The target was the bifunctional adenosylcobinamide kinase/adenosylcobinamide-phosphate guanylyltransferase of Metabacillus fastidiosus.

Target sequence: MHFVCGGAFQGKKKWVKSFYKLDDEQCRCFNGYSELVFPDLSSCNGIVIIEGIEMMIQSFGSVNARQEFRSILEQWMDWILSSVQNKLIIIGCEIGMGIVPLEKENRVWRDIVGWCYQDIAARASRVDKVWCGLAERLK

Starting antibody Fv, each chain numbered sequentially: VH: EVQLVQSGAEVKKPGASVKVSCKASGYIFISYWIHWVRQAPGQGLEWIGGILALFDTTVYRRKFQGRVTMTADTSTSTVYMELSSLRSEDTAVYYCARLHRGISFNVWGQGTLVTVSS VL: DVQVTQSPSSLSASVGDRVTITCRSSQSLRTINKRFSLSWYLHKPGKAPQLLIYEASNRASGVPDRFSGSGSGTDFTLTISSLQPEDFATYYCMQYYSIPITFGQGTKVEIK

Predicted structure:
């Protein structure tokens, strides 16, 4: 599993496609800004890109959010292990950079995203941060 | 308490534009999508588009692409929907609604009647 | 695009009747955590739409027990177990699986 993070509009998806030398026909892409749900990968084969994971995470309540996300990660990891051809790339936007939200609800979402990103990074074989189209490998 | 309060009814001529406001309170404005849904007389509900203020991100239904513009003012927690080149078939009640991805549209504005007549 | 189609377009019923409305999606609405991104709304003239059911089967806060939702995959049902005078309205299903968000055509329920 490859986790790619960075701020909004940093060229994360473009970097991923260039890094793996992919076009739109060589991978299946799910975008959390248009796909309102966490994708079930059981019917997919090959390379999957999930972008906008922070928006999919927004569907969780505060009490069980991290545990629900860990359950989803387990299902995705099982999918990765089911075939040597399966590769998952998760792209996440950093939403807590610079300004602390004033309202409790936004602070909860920011914190849940942060915890979920820690859980992704812990399970990923590779982690990169992208800034202005340039990547720094972190793991 | 989450609330959405819309601007008042408008009467416009064909070819004009209308700008409807939706003021949000009781939640983190920038973190949730606000969507717009309309109902013309005798018709069903029709999704127009949505905006997320956090990244100034918009999405529009294809049939409205080029005629609709959604904007957000974070200082007033207000979204705006502007519809241009108005036609008589744009006569409708326009609703804003907050999307919670786990609960769907659980909060709606009261609606704004836009009447387009010559 | 995901389309949802309602049936019937209208019906007439008496107070106390059991009413069933169906919604069919052009593709599965099932999420990875085995939820369904299908909701039901009640809409009366001059009022905002009211959420009744989300995730196919969960009643929204404050919605009476007589409303229930069921179904999975592509086929979904709203049931009103005992129709009340305040239940005359138009009912809509809506998919929120992906953009564009789409509504069914509506079902007008008339009380005799």
């Amino acid at each position: 599993m490859h986790f790619v993070c960075g701020g909004a509009f940093q060229g994360k998806k473009k970097w991923v496609k260039s890094f793996y030398k992919l076009d739109d026909e060589q991978c299946r892409c799910f975008n959390g800004y248009s796909e309102l749900v966490f994708p079930d990968l059981s019917s997919c084969n090959g390379i999957v890109i999930i972008e906008g994971i922070e928006m999919m995470i927004q569907s969780f309540g505060s009490v069980n959010a991290r545990q629900e996300f860990r359950s989803i990660l387990e299902q995705w990891m099982d999918w990765i292990l089911s075939s040597v051809q399966n590769k998952l790339i998760i792209i996440g936007c950093e939403i807590g950079m610079g300004i602390v939200p004033l309202e409790k609800e936004n602070r909860v979402w920011r914190d849940i995203v942060g915890w979920c990103y820690q859980d992704i990074a812990a399970r990923a074989s590779r982690v990169d941060k992208v800034w202005c189209g340039l990547a720094e490998r972190l793991k | 308490e989450v609330q959405l309060v819309q601007s008042g009814a408008e009467v416009k001529k064909p070819g004009a534009s209308v700008k409807v406001s939706c003021k949000a309170s009781g939640y983190i404005f920038i973190s949730y999508w606000i969507h717009w849904v309309r109902q013309a007389p005798g018709q069903g509900l029709e999704w127009i588009g949505g905006i997320l203020a956090l990244f100034d991100t918009t999405v529009y239904r294809r049939k409205f692409q080029g005629r609709v513009t959604m904007t957000a003012d974070t200082s007033t927690s207000t979204v705006y929907m502007e519809l241009s080149s108005l036609r008589s078939e744009d006569t409708a009640v326009y609703y804003c609604a907050r999307l919670h991805r786990g609960i769907s549209f659980n909060v709606w504005g009261q609606g704004t009647l836009v009447t387009v007549s010559s | 695009d995901v389309q949802v189609t309602q049936s019937p377009s209208s019906l007439s019923a008496s107070v106390g009747d059991r009413v069933t409305i169906t919604c069919r999606s052009s593709q599965s609405l099932r999420t990875i955590n085995k939820r369904f991104s299908l909701s039901w709304y009640l809409h009366k003239p001059g009022k905002a739409p009211q959420l009744l059911i989300y995730e196919a089967s969960n009643r929204a806060s404050g919605v009476p027990d007589r409303f229930s939702g069921s179904g999975s995959g592509t086929d979904f049902t709203l049931t009103i177990s005992s129709l009340q005078p305040e239940d005359f309205a138009t009912y809509y299903c809506m998919q929120y699986y992906s953009i564009p968000i789409t509504f069914g055509q509506g079902t007008k329920v008339e009380i005799k």

All structures and changes in binding were computed, and none was measured.

The first mutant swapped light-chain Thr31 to Val in CDR-L1 and Tyr96 to Ile in CDR-L3, and was predicted to perform worse than the parent sequence, meaning the best design so far. Thr31 had rested against target Val37, and Tyr96 had grazed target Leu36. The mutant could not be placed reliably, and neither swap could be blamed alone.

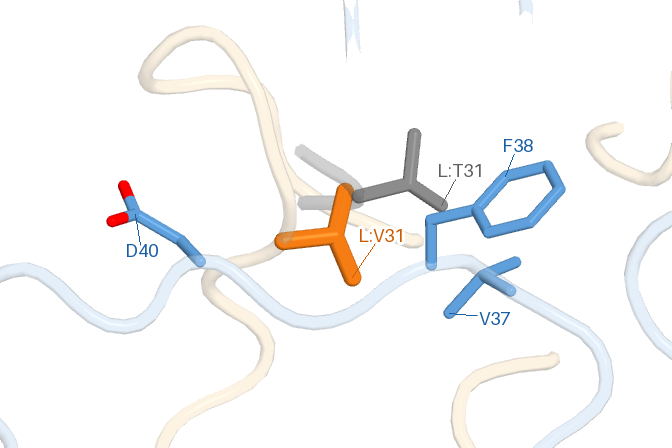
Light-chain Thr31 to Val, with the old side chain gray, the new one orange, and target Val37, Phe38 and Asp40 blue. In every panel, a dashed line is a polar contact in that particular model; the text counts only contacts that most of the models share.

With light-chain Ile32 to Leu and Tyr97 to Arg, the antibody probably bound worse, according to prediction. Both original residues had made backbone hydrogen bonds to one target loop, Ile32 with Phe38 and Tyr97 with Leu36. No trustworthy structure emerged to show what replaced them.

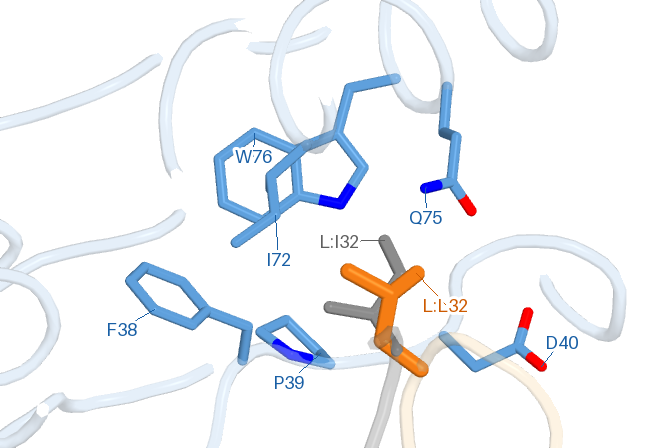
Light-chain Ile32 to Leu beside target Phe38, Ile72 and Trp76.

Heavy-chain Ser31 to Tyr, in CDR-H1, came next. Predicted verdict: improved binder. Tyrosine kept the backbone hydrogen bond to target Gln58 and the contact with Trp109, but gave up serine's hydrogen bond to Asn106. A ring may have suited the tryptophan surface better. The swap was kept.

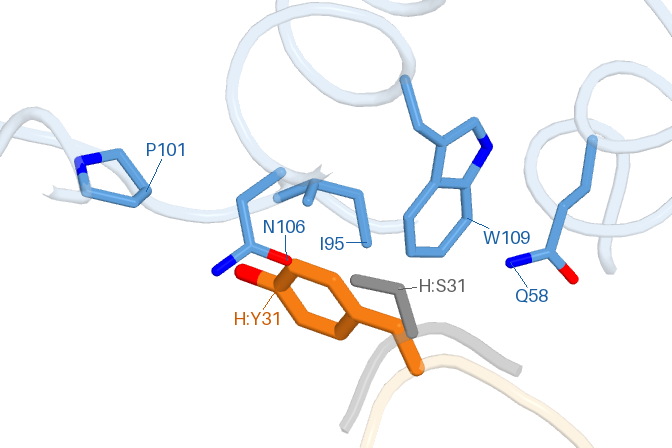
Heavy-chain Ser31 to Tyr near target Gln58, Asn106 and Trp109.

Against the target, the light-chain Ile99 to Phe form was predicted to outperform the parent sequence. This CDR-L3 residue lost its backbone hydrogen bond with target Ser34 but still touched it, and now reached Leu36 too. Light-chain Asn33 gained a hydrogen bond to target Glu68, while light-chain Tyr97 lost its backbone bond. Broader nonpolar contact plausibly helped offset the losses, and Phe99 was carried forward.

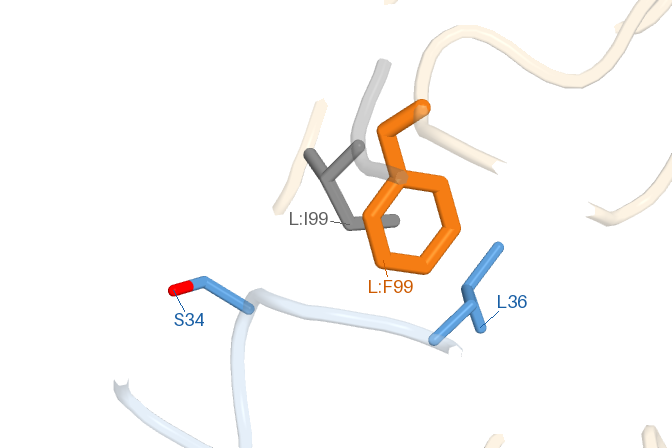
Light-chain Ile99 to Phe beside target Ser34 and Leu36.

The light-chain Tyr96 to Ile mutant was expected to bind far worse. Isoleucine made fuller contact with target Leu36, but heavy-chain Arg101 lost its hydrogen bonds to the target backbone at Gly32 and Glu35, and its contact with Met55. The tyrosine may have been supporting the neighbouring CDR-H3 loop.

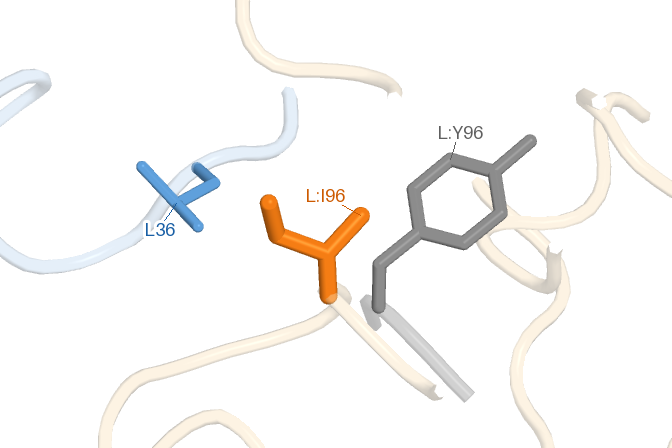
Light-chain Tyr96 to Ile beside target Leu36.

For heavy-chain Ile28 to Asn, in CDR-H1, the computed verdict was an impaired binder. Isoleucine had lain against target Pro101 and Asn106, whereas asparagine only brushed Asn106. A polar amide seemed a poor partner for the proline ring.

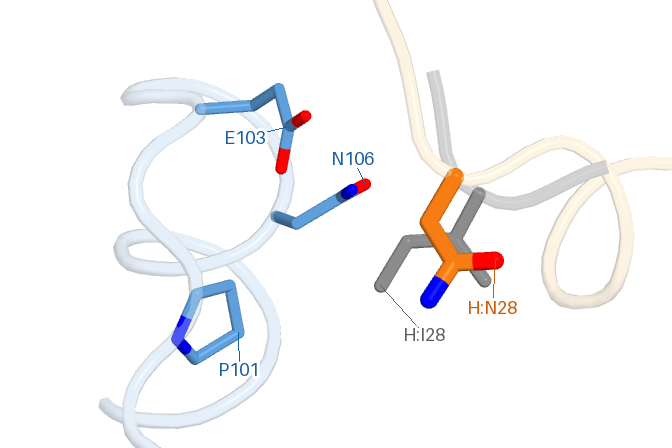
Heavy-chain Ile28 to Asn near target Pro101, Glu103 and Asn106.

The heavy-chain Arg101 to Leu form fell below the parent sequence in predicted binding. Leucine still met target Met55 and Ser59, but left Leu36 and could not donate arginine's hydrogen bonds to the Gly32 and Glu35 backbone. Nonpolar bulk alone was apparently insufficient here.

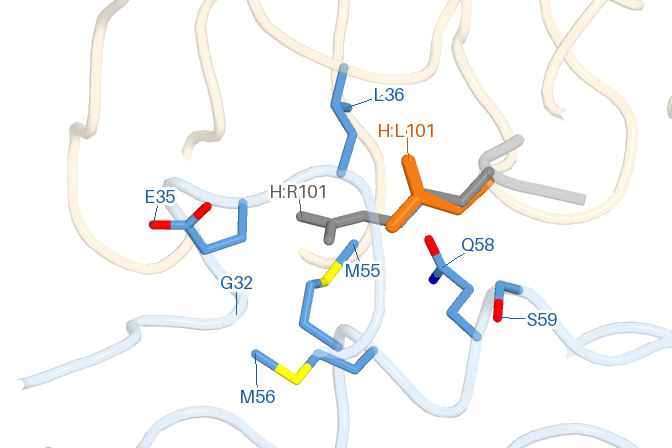
Heavy-chain Arg101 to Leu among target Gly32, Glu35, Met55 and Ser59.

The light-chain Phe99 to Arg mutant probably bound less well, as modelled. Arginine stayed against target Leu36 and hydrogen bonded to the Ser34 backbone, while light-chain Asn33 lost its bond to target Glu68. The new polar contact seemingly did not repay the loss of the ring.

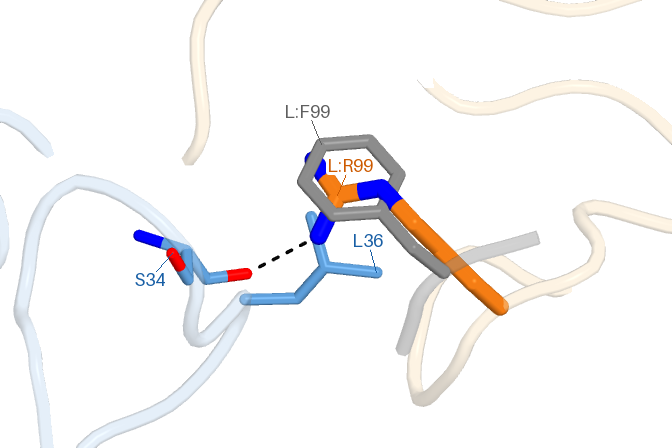
Light-chain Phe99 to Arg beside target Ser34 and Leu36.

Next was heavy-chain Tyr32 to Ser, in CDR-H1. Predicted verdict: impaired binder. Tyrosine had covered target Gln58 and Glu105 and hydrogen bonded to Asn106, which serine scarcely reached. Neighbouring binder residues picked up contacts, but apparently too little to replace the large side chain.

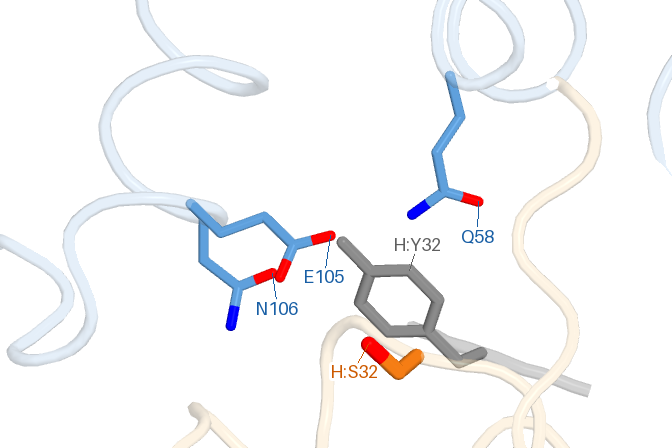
Heavy-chain Tyr32 to Ser near target Gln58, Glu105 and Asn106.

Against the target, the heavy-chain Tyr31 to His form was computed to be on a par with the parent sequence. Histidine preserved both the backbone bond to target Gln58 and the contact with Trp109, suggesting that either ring could serve. Tyr31 stayed.

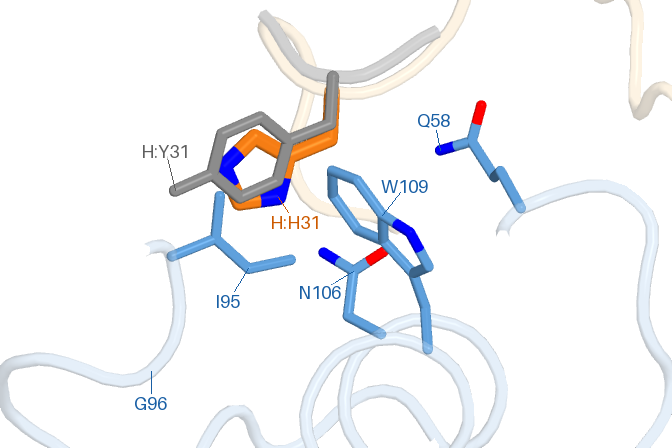
Heavy-chain Tyr31 to His near target Gln58 and Trp109.

The light-chain Asn33 to Asp mutant, altered in CDR-L1, was expected to bind worse. Contact with target Ile72 survived, but a negative charge now sat near target Glu68 where there had been a hydrogen bond. Repulsion was the likely cost.

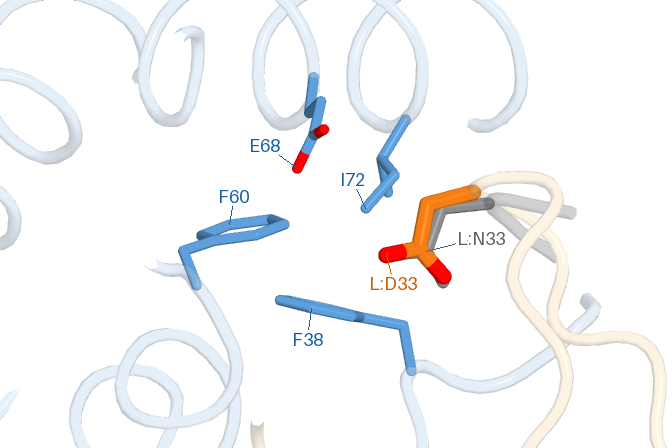
Light-chain Asn33 to Asp beside target Glu68 and Ile72.

For light-chain Ser37 to Pro, in CDR-L1, the predicted verdict was an improved binder. Both residues only skimmed target Val37, so the contacts did not explain the gain. Proline restricts the backbone and may have steadied the loop. It joined the parent sequence.

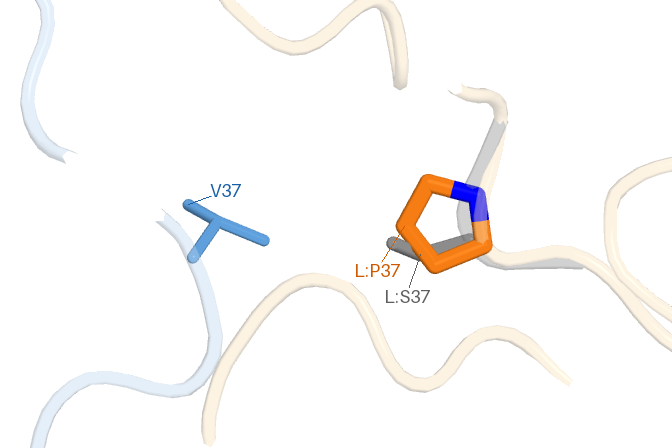
Light-chain Ser37 to Pro beside target Val37.

The form combining heavy-chain Phe55 to Val in CDR-H2 with Ser104 to Gly in CDR-H3 was predicted to perform better than the parent sequence. Valine kept contact with target Tyr33 but left Ala8 and Phe9, and neither residue at position 104 touched the target consistently. Heavy-chain Trp33 and Arg101 gained hydrogen bonds to the backbone of target Tyr33 and Met55, respectively. The loops may have settled more closely, though neither swap could be credited alone. Both were kept.

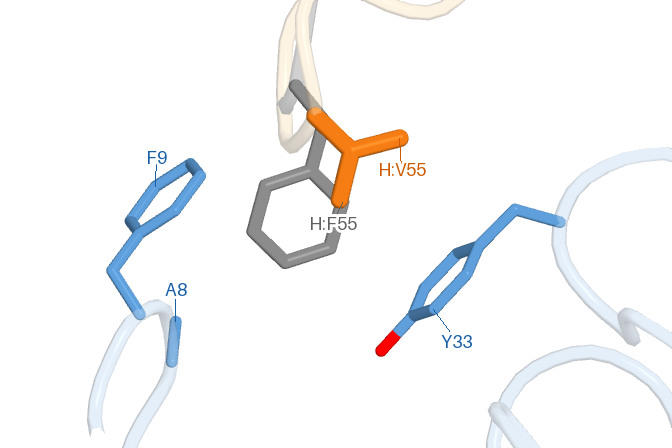
Heavy-chain Phe55 to Val near target Ala8, Phe9 and Tyr33.

With light-chain Ile32 to Leu and Phe99 to Tyr, binding was probably weaker, by prediction. Leucine added contacts with target Pro39, Ile72 and Trp76, but tyrosine lost target Ser34, and heavy-chain Arg101 came away from target Leu36. The effects of the two swaps could not be separated.

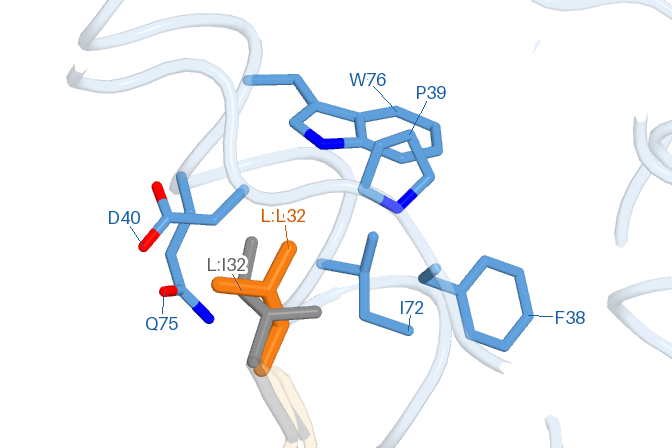
Light-chain Ile32 to Leu among target Phe38, Pro39, Ile72, Gln75 and Trp76.

Light-chain Thr31 to Leu followed. Computed verdict: severely impaired binder. Leucine lay against target Val37 as threonine had, but light-chain Ile32 and Asn33 lost their hydrogen bonds to target Gln75 and Glu68, and heavy-chain Trp33 lost its bond to target Tyr33. The larger side chain may have displaced CDR-L1.

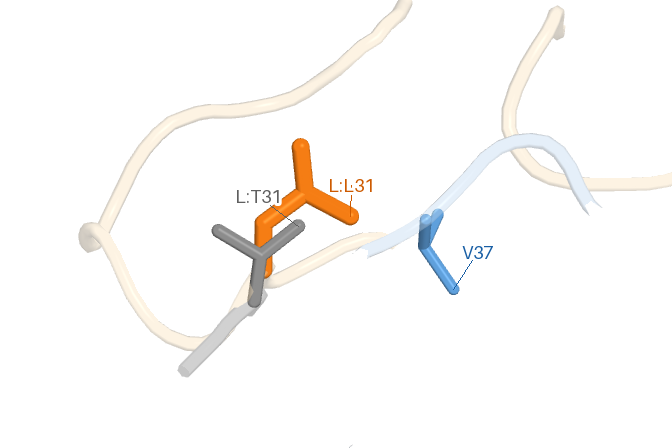
Light-chain Thr31 to Leu beside target Val37.

Against the target, the light-chain Arg35 to Tyr form was predicted to perform far worse than the parent sequence. A salt bridge from CDR-L1 to target Glu68 gave way to a glancing contact with Ser59, and light-chain Asn33 also lost its hold on Glu68. The positive charge appeared to anchor this region.

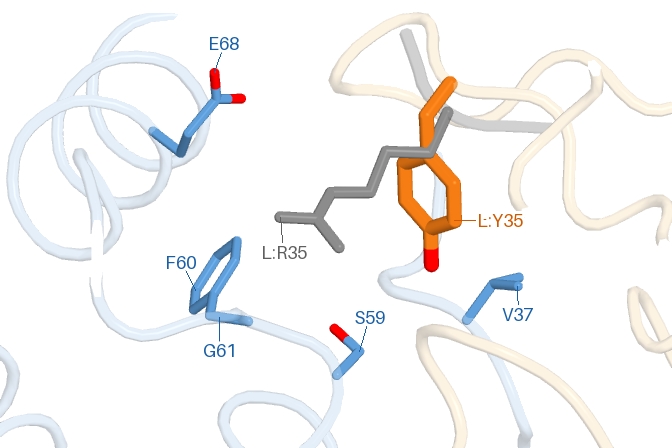
Light-chain Arg35 to Tyr near target Ser59, Phe60 and Glu68.

The light-chain Asn33 to Tyr mutant was expected to bind less well. The ring kept contact with target Ile72 and reached Phe38 and Phe60, but the hydrogen bond to Glu68 disappeared. As with aspartate, losing that bond seemed costly, even with added nonpolar contact.

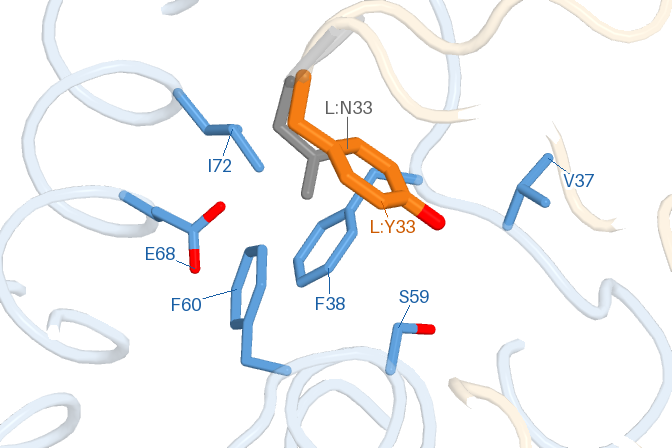
Light-chain Asn33 to Tyr among target Phe38, Phe60, Glu68 and Ile72.

The best design overall carried heavy-chain Ser31 to Tyr, Phe55 to Val and Ser104 to Gly, with light-chain Ser37 to Pro and Ile99 to Phe. It was predicted to bind far better than the start, and its interface was modelled with confidence.

Final sequence: VH: EVQLVQSGAEVKKPGASVKVSCKASGYIFIYYWIHWVRQAPGQGLEWIGGILALVDTTVYRRKFQGRVTMTADTSTSTVYMELSSLRSEDTAVYYCARLHRGIGFNVWGQGTLVTVSS VL: DVQVTQSPSSLSASVGDRVTITCRSSQSLRTINKRFPLSWYLHKPGKAPQLLIYEASNRASGVPDRFSGSGSGTDFTLTISSLQPEDFATYYCMQYYSFPITFGQGTKVEIK

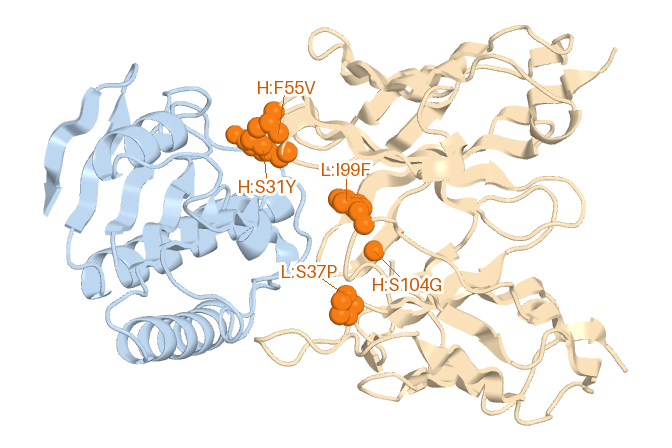
The final complex, with the target pale blue, the binder pale orange and side chains that differ from the start as orange spheres.

Overall, the predictions favored specific polar partners for this target: light-chain Arg35 and Asn33 for target Glu68, and heavy-chain Arg101 for the target backbone at Gly32, Glu35 and Met55. Heavy-chain Arg98 formed a salt bridge with target Glu105 but was never varied. Around these, they favored rings at heavy-chain 31 and 32, facing target Trp109 and Gln58, nonpolar heavy-chain Ile28 against target Pro101, and light-chain Phe99 over target Ser34 and Leu36. Light-chain Tyr96 and Pro37 were preferred despite little direct contact, and heavy-chain Val55 and Gly104 were preferred as a pair.

The predictions argued against placing an acid beside target Glu68, exchanging either tested arginine for a bulky neutral residue, shrinking heavy-chain Tyr32, or enlarging light-chain Thr31 to leucine. Extra packing did not pay when it came with lost hydrogen bonds from light-chain Asn33 or heavy-chain Arg101.